# A minibinder against the edge of a KdsC sheet

How can a small helical protein hold on to a surface where nonpolar side chains lie among charges and exposed backbone? It has to cover the greasy parts while repaying every polar group it takes away from water. This site on bacterial 3-deoxy-D-manno-octulosonate 8-phosphate phosphatase KdsC poses that problem for a 63-residue minibinder. All structures and binding effects described here come from computation, and none has been measured.

Target sequence: MVLLDVDGVMTDGSIYIHQDGEFFKSFNVKDGLAIELLRAHGIKSGVISGKASSALDTRCQQLGFDEIITGCKNKLPALIGICRKYKITTEQIAFLGDDVLDIPIFETVGLSAAPADAHSLALKNVDWISSLKGGEGMVREFVDLLLTKQLHKTLTEIYKPLLNKIRLDDVATLEQ

Starting binder: DDDPNETPEERAERRRREAEEIEEMFELAISIYLSSPGAQRAGPDERLERLRRRRDAARAARR

Co-folded model of the target and the binder:
């Protein structure tokens, strides 16, 4: 299972606040296709965010994450809850995070990653550091690497199931 | 979720499969770690040694 922090991973860490709360978030569309690619390979995905917002809820619904946990300051109990729900161990999780509060998660999961602009303590505690900053498509870069390494396949080969799924959706749309 | 009706043999088989999956995950983590630009991880490599120890522990737990 691949679990994401949001702010500073799917975003550049900027928040845009209005008197009624967070106004919007800026997401990179490249990361959206990464979630579809995971799904095409039967790999579940989710978010664990310390913040809650309507913008985040909308993005999560668009991408169809299997797990959506928002407003969560302590991610370790949430991680354990996910492991219990899916009957997996913490070692079967890949986690993408960017900050000091993520370090307890990095120490527990089987695979950890951070964007290039993550906090220096986070960078010292992950297995992989992206060449890209948060919000610049680093989630897509990680998923490409993960799948090529895990499946022992080329970049072209890991995308074949997604292309086949899109082709089937075109046929299914004609049937609708 | 431990099944209290699980036989000792069924439990042992489940634990072996779990240990195999955990070993595979750490082999993957090591492979991904080593694919990072090497210049960025100079000096004593405590992270790599930790990954190797966790892999080896999972390997030993397989029997």
């Amino acid at each position: 299972m691949v679990l994401l922090d949001v702010d500073g991973v799917m975003t550049d860490g900027s928040i845009y606040i209005h008197q009624d709360g967070e106004f919007f978030k800026s997401f990179n569309v490249k990361d959206g296709l990464a979630i579809e690619l995971l799904r095409a390979h039967g790999i579940k995905s989710g978010v664990i965010s310390g913040k809650a917002s309507s913008a985040l809820d909308t993005r999560c619904q668009q991408l169809g994450f299997d797990e959506i946990i928002t407003g969560c300051k302590n991610k370790l109990p949430a991680l354990i809850g996910i492991c219990r729900k899916y009957k997996i161990t913490t070692e079967q999780i890949a986690f993408l995070g960017d900050d000091v509060l993520d370090i307890p998660i990095f120490e527990t999961v089987g695979l950890s990653a951070a964007p290039a602009d993550a906090h220096s303590l986070a960078l010292k505690n992950v297995d992989w550091i992206s060449s890209l900053k948060g919000g610049e498509g680093m989630v897509r870069e990680f998923v490409d690497l993960l799948l090529t390494k895990q499946l022992h396949k080329t970049l072209t080969e890991i995308y074949k199931p997604l292309l086949n799924k899109i082709r089937l959706d075109d046929v299914a749309t004609l049937e609708q | 979720d431990d099944d209290p009706n699980e036989t000792p043999e069924e439990r042992a088989e489940r634990r072996r499969r779990e240990a195999e999956e955990i070993e595979e995950m750490f082999e993957l983590a090591i492979s991904i770690y080593l694919s990072s630009p090497g210049a960025q991880r100079a000096g004593p490599d405590e992270r790599l040694e930790r990954l190797r120890r966790r892999r080896d522990a999972a390997r030993a737990a397989r029997r």

The binder's first helix lays Ile22, Met25, Phe26, Leu28, Ile32 and Tyr33 across the target, from Glu91 past Leu111 to Trp128 and Lys149. Its second helix offers Arg47, Arg50 and Arg54 to acidic side chains and backbone. Each round makes replacements in the incumbent, the best design so far, and is compared with it.

## The nonpolar patch and the arginines

Round 1 changes Ile32 to Leu, Arg41 to Gln and Leu51 to Tyr, and the design ranks lower. In the incumbent, Ile32 sits among target Leu111, Trp128, Leu145, Leu146 and Lys149, Leu51 rests on target Asp127, and Arg41 has no lasting partner. The variant cannot be placed reliably, so its contacts are unknown. Altered shape at 32 or added bulk at 51 could be responsible.

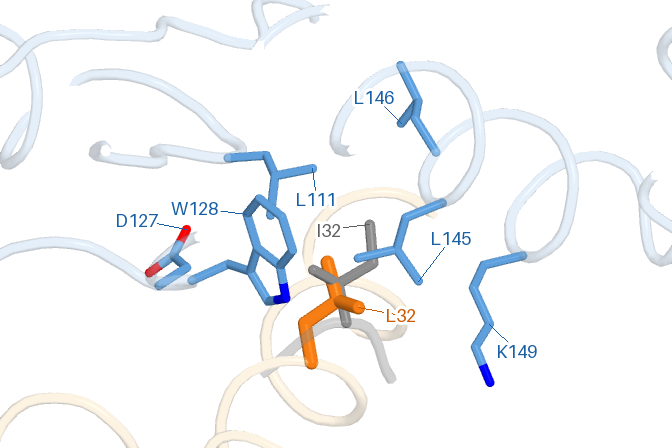
Ile32 to Leu near Leu111, Trp128 and Leu145, with the old side chain gray, the new one orange and target residues blue. The close-ups each come from a single predicted structure, whose polar contacts are dashed; some don't hold up in repeat predictions, and the text doesn't count them.

In round 2, Ile32 to Pro, Arg47 to Met and Arg54 to Lys are computed to be very unfavorable, leaving no dependable pose. Proline tends to disrupt a helix. Methionine cannot reproduce Arg47's salt bridge to target Asp127 or its hydrogen bond to target Ser112, though the blame cannot be divided.

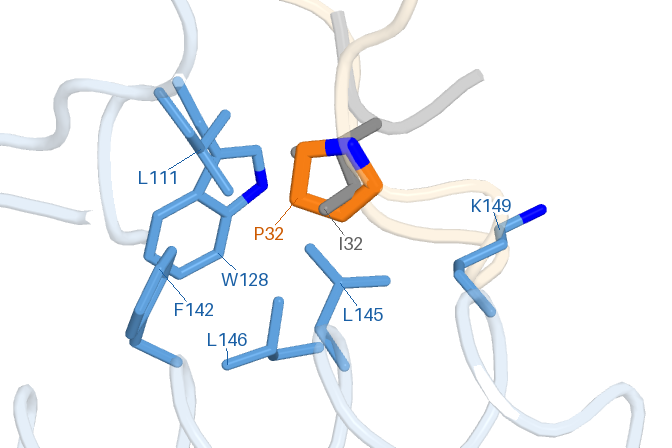
Ile32 to Pro, overlaid on the incumbent's pose, near target Leu111, Trp128 and Leu146.

Round 3 combines Ile32 to Val, Ser35 to Asn and Arg47 to Ile, and computed binding goes down sharply. Ser35 only grazes the target, so the likelier causes of the uncertain docking are a smaller side chain in the nonpolar patch and the missing charge beside target Asp127.

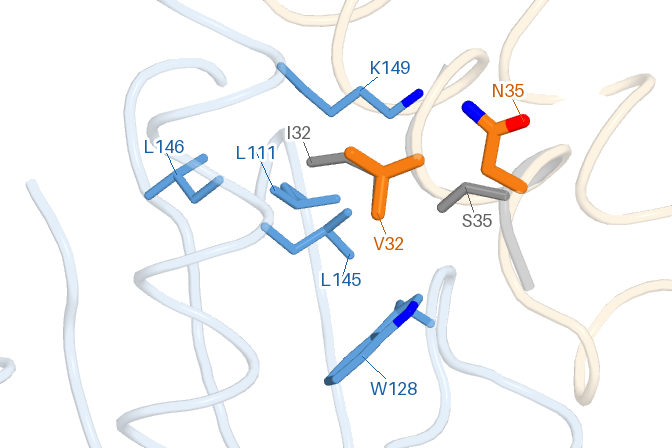
Ile32 to Val and Ser35 to Asn, superimposed on the incumbent's pose, near target Trp128, Leu145 and Lys149.

Round 4 brings Ser35 to Glu, Arg41 to Met, Arg47 to Asn and Arg50 to Ser, which together are predicted to be harmful. No clear binding mode emerges. Arg50 hydrogen-bonds to the backbone of target Glu107 in the incumbent, and the short, neutral side chains at 47 and 50 probably lack the reach and charge this acidic region suits.

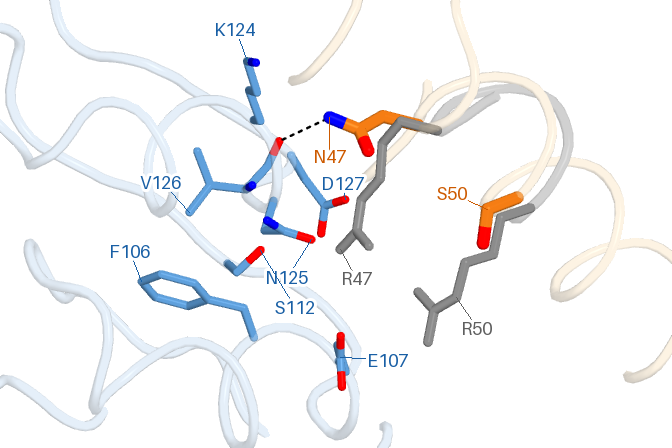
Arg47 to Asn and Arg50 to Ser near target Glu107, Ser112 and Asp127.

## The flanks of the patch

Round 5 tests Ser35 to Tyr alone, and it ranks lower. The serine, on the first helix, just brushes target Trp128, Leu145 and Lys149. A large ring may not fit there, although the modelled complex is too uncertain to show a clash.

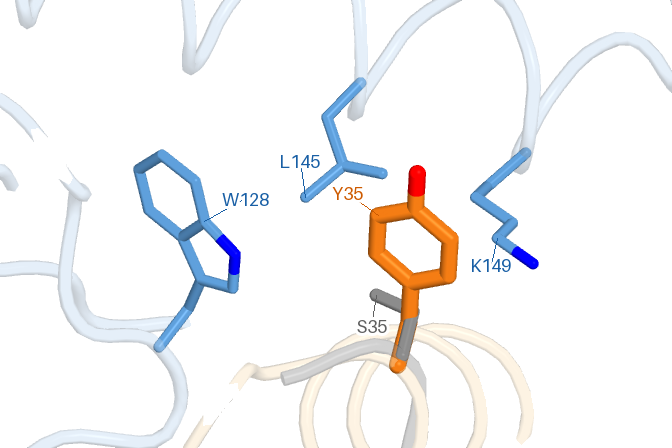
Ser35 to Tyr beside target Trp128, Leu145 and Lys149.

Phe26 to Leu, Arg50 to Tyr and Arg54 to Lys, in round 6, are expected to reduce affinity. The incumbent's Phe26 covers target Glu91 and Gly110, while Arg54 pairs with Glu91 and bonds to the backbone of target Thr108. Packing and polar anchoring change together, and the variant finds no settled position.

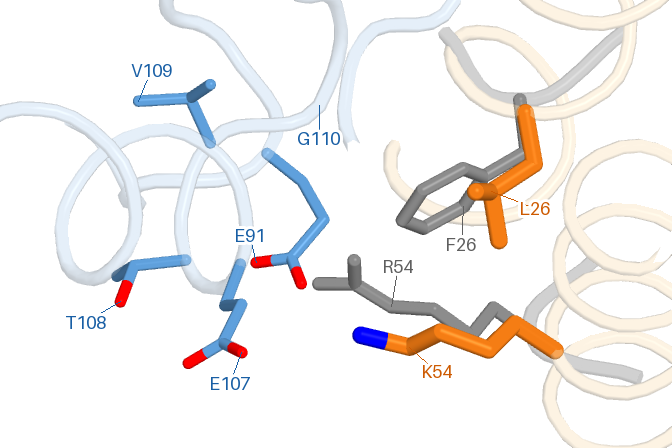
Arg54 to Lys and Phe26 to Leu near target Glu91, Thr108 and Gly110.

With Tyr33 to Lys in round 7, computed binding goes down. Tyr33 lies against target Asp127, so a positive charge might look attractive, yet the docking becomes unreliable. The ring's broad surface may matter more than a possible ion pair.

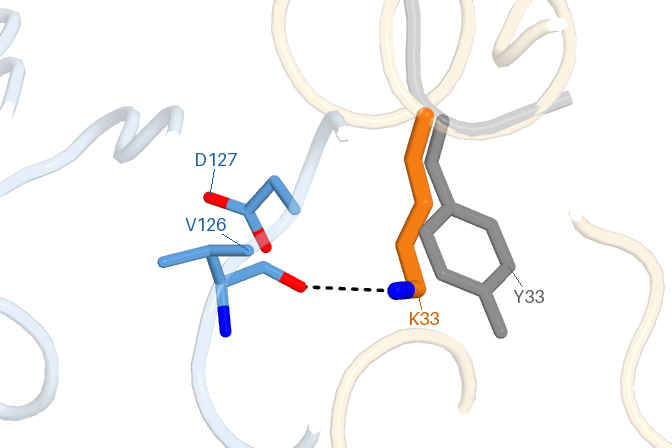
Tyr33 to Lys beside target Val126 and Asp127.

## The binder's tip and the interface margins

Asp1 to Glu, in round 8, is predicted to be harmless but no help, and is not kept. Neither acid holds on to the target from this terminal loop. Binder Arg47 gains a hydrogen bond to the backbone of target Asn125, with no evident link to the replacement.

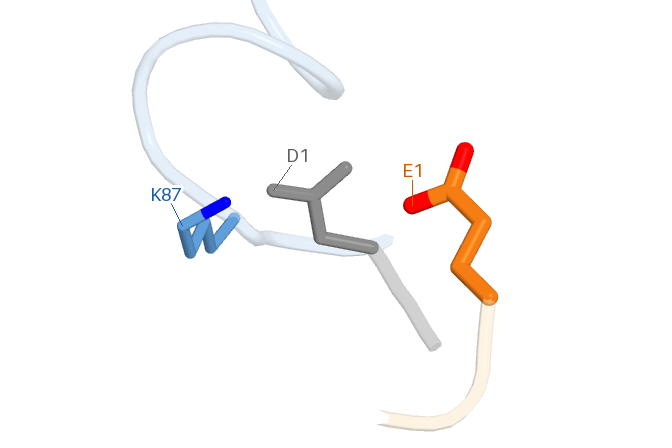
Asp1 to Glu, shown with target Lys87.

Round 9 isolates Arg54 to Lys, which is computed to be unfavorable. Lysine keeps the charge but lacks the branched guanidinium group that can engage target Glu91 and the Thr108 backbone together. The pose becomes doubtful, suggesting that charge alone is not enough here.

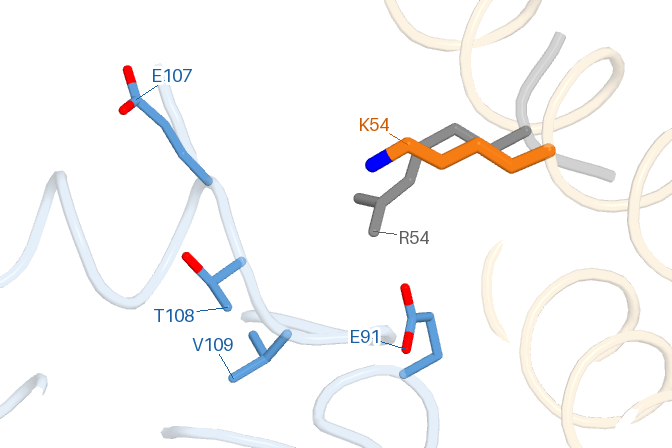
Arg54 to Lys near target Glu91 and Thr108.

In round 10, Leu28 to Ser ranks lower. Leucine leans on target Lys149 and Gln150, polar residues whose stems offer nonpolar surface. Serine probably covers too little of it, and no trustworthy pose remains.

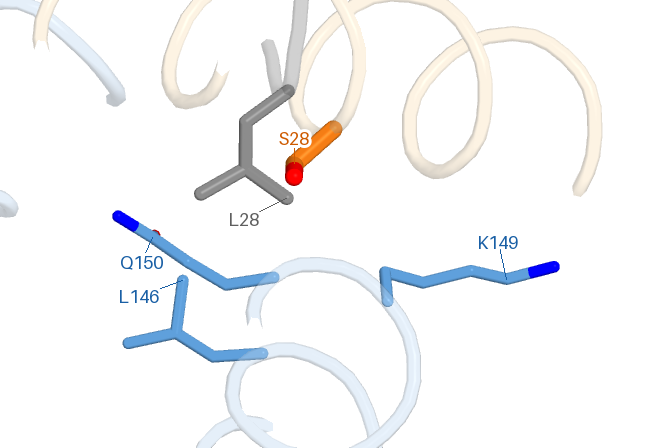
Leu28 to Ser near target Leu146, Lys149 and Gln150.

## The strands and the neighboring helix

Round 11 makes Met25 to Phe, Ser36 to Gln and Gly43 to Ala, and is expected to enhance affinity. This design becomes the incumbent. Phe25 retains methionine's contacts with target Gly110 and Leu111 and extends to Glu91 and Gln92. In the binder's loop, Ser36 hardly reaches the target, whereas Gln36 packs against Trp128 and hydrogen-bonds to the backbone of Asp127 and Ile129. Ala43 has no stable contact. Elsewhere, binder Ala29 settles on target Leu111 and Arg47 loses its bond to target Ser112. Broader packing and new backbone bonds both plausibly contribute, but neither is tested alone.

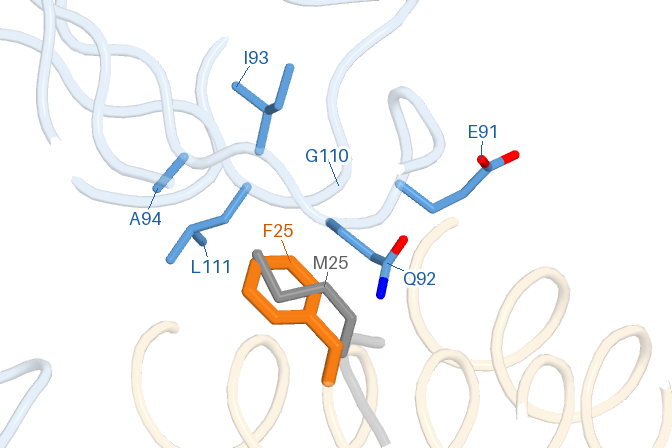
Met25 to Phe near target Glu91, Gln92, Gly110 and Leu111.

Leu28 to Val, in round 12, is predicted to be helpful and is carried forward. Valine keeps target Lys149 and Gln150 but gives up Leu146, which leucine reaches in the round 11 design. Binder Ser31 now hydrogen-bonds to Lys149, and Ile22 gains target Gln92 while Phe25 leaves Glu91. A compact nonpolar group may let the helix seat better while preserving cover that serine cannot supply.

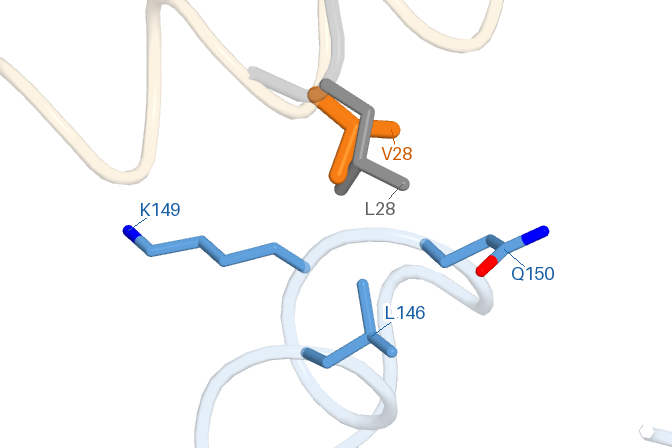
Leu28 to Val near target Leu146, Lys149 and Gln150.

## Along the first helix and its partner

Round 13 changes Glu21 to Asn, Val28 to Trp, Ile32 to Val and Gln36 to Trp, and ranks far lower, without a credible pose. Tryptophan could crowd position 28 and cannot copy Gln36's amide bonds to the target backbone. Glu21's hydrogen bond to target Gln92 and Ile32's packing are also at risk, so no single cause stands out.

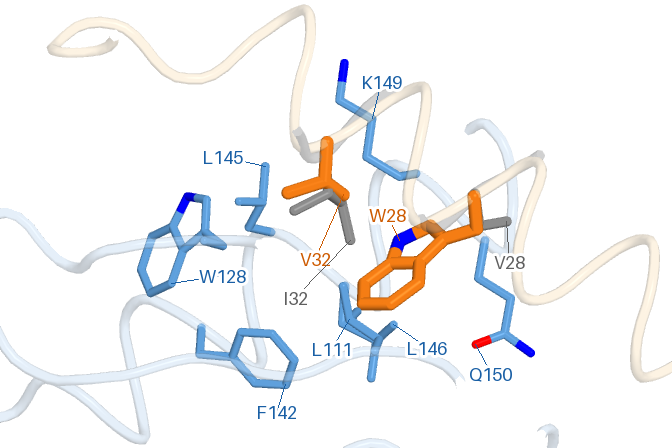
Val28 to Trp and Ile32 to Val, laid over the incumbent's pose, near target Trp128, Leu146 and Gln150.

Asp1 to Tyr, Glu21 to His and Ile22 to Tyr, in round 14, are computed to be strongly unfavorable. Asp1 only skims the target and Glu21 bonds to its Gln92, while Ile22 fits against target Thr89, Glu91 and Gln92. A ring may be too bulky at 22, but the unresolved pose leaves that an inference.

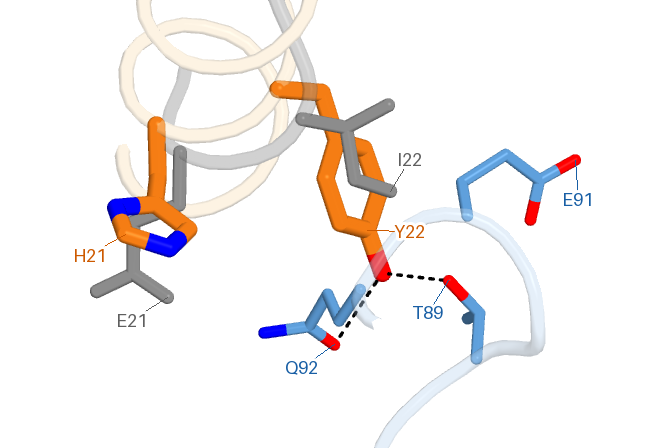
Ile22 to Tyr and Glu21 to His near target Thr89, Glu91 and Gln92.

In round 15, Glu21 to His, Phe26 to Met, Tyr33 to Phe and Arg54 to Ile rank higher, and all pass into the new incumbent. His21 trades the hydrogen bond to target Gln92 for a faint touch. Met26 keeps target Gly110 but releases Glu91, and Phe33 stays on target Asp127 without needing a hydroxyl. Arg54, by now bonded to the backbone of target Thr108 and Val109, gives way to an isoleucine packed on Glu91.

Meanwhile, binder Arg47 gains bonds to target Ser112 and the Phe106 backbone, and Arg50 to the Val109 backbone. These arginines may compensate for Arg54, with isoleucine supplying compact packing that lysine may not, though no replacement can claim the gain alone. His21's presence here also points suspicion toward Tyr22 in round 14.

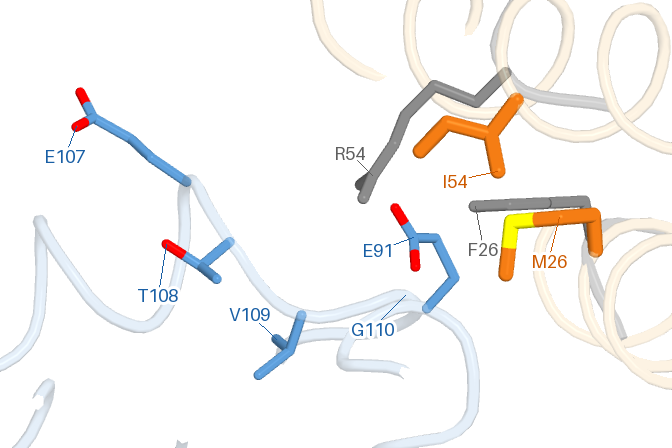
Arg54 to Ile and Phe26 to Met near target Glu91, Thr108, Val109 and Gly110.

Round 16 introduces Glu18 to Ala, Ile22 to Val, Ala42 to Ser and Leu51 to Asn, and computed binding goes down steeply. Glu18 is marginal and Ala42 has no regular partner. The loss of a defined pose more likely reflects thinner packing by Val22 near target Thr89 and by Asn51 at target Asp127.

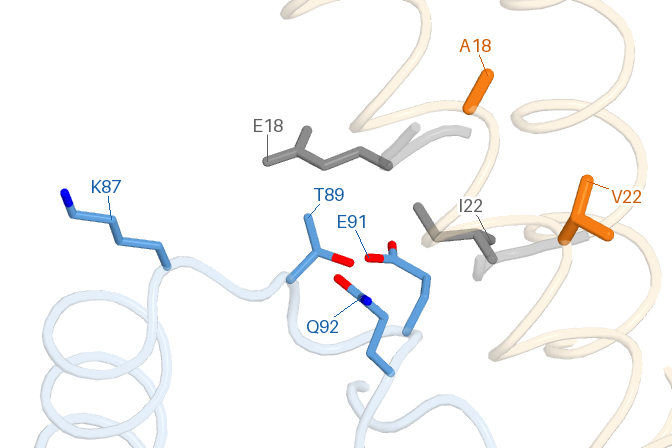
Ile22 to Val and Glu18 to Ala, placed on the incumbent's pose, near target Lys87, Thr89 and Glu91.

Ala29 to Glu, in round 17, is predicted to be very harmful, and the docking loses its certainty. Alanine's methyl group sits directly on target Leu111. Glutamate would presumably force both bulk and charge into a close nonpolar contact.

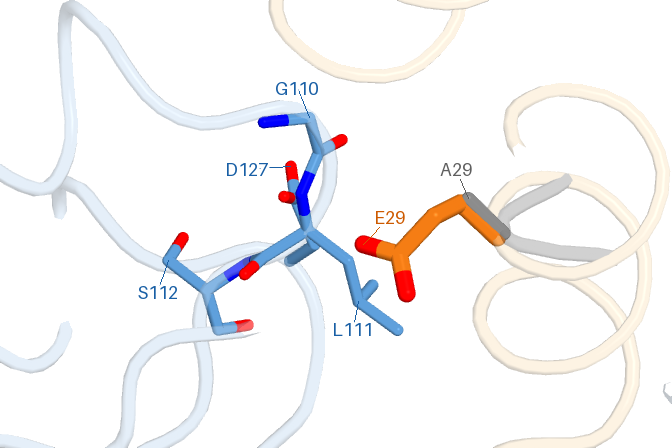
Ala29 to Glu, overlaid on the incumbent's pose, near target Gly110, Leu111 and Asp127.

## The whole interface

The best design is that of round 15, which ranks far above the start and has a confidently predicted interface. It carries His21, Phe25, Met26, Val28, Phe33, Gln36, Ala43 and Ile54.

Final binder: DDDPNETPEERAERRRREAEHIEEFMEVAISIFLSQPGAQRAAPDERLERLRRIRDAARAARR

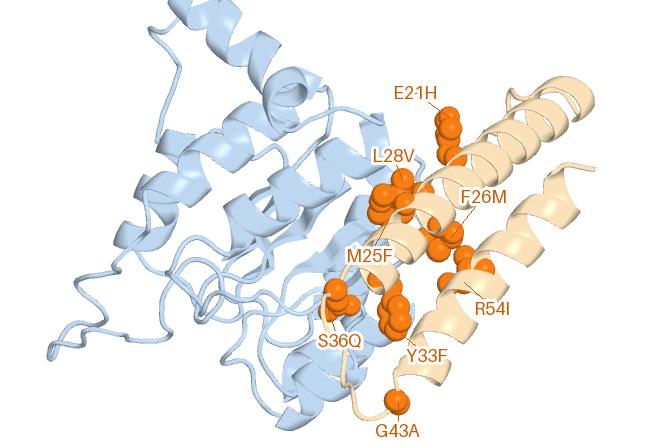
The final complex, with the target pale blue, the binder pale orange and side chains that differ from the start as orange spheres.

The predictions favor a closely fitted nonpolar face on the binder's first helix: Ile22 by target Thr89, Phe25 and Met26 over target Gly110, small Ala29 on target Leu111, and Ile32 against target Trp128, Leu145 and Leu146. Compact Val28 suits target Lys149 and Gln150, and an aromatic ring at 33 joins Leu51 on target Asp127.

Around that face, they favor polar groups that reach the target's backbone, namely Gln36, Arg47 and Arg50, with Arg47 also pairing with target Asp127 and Ser31 bonding to target Lys149. Position 54 accepts arginine or, alongside the other round 15 replacements, isoleucine. Support for many of these choices comes from contacts and grouped replacements. The clearest things to avoid, each tested alone, are glutamate at binder position 29, serine at 28, lysine at 33 or 54, and tyrosine at 35.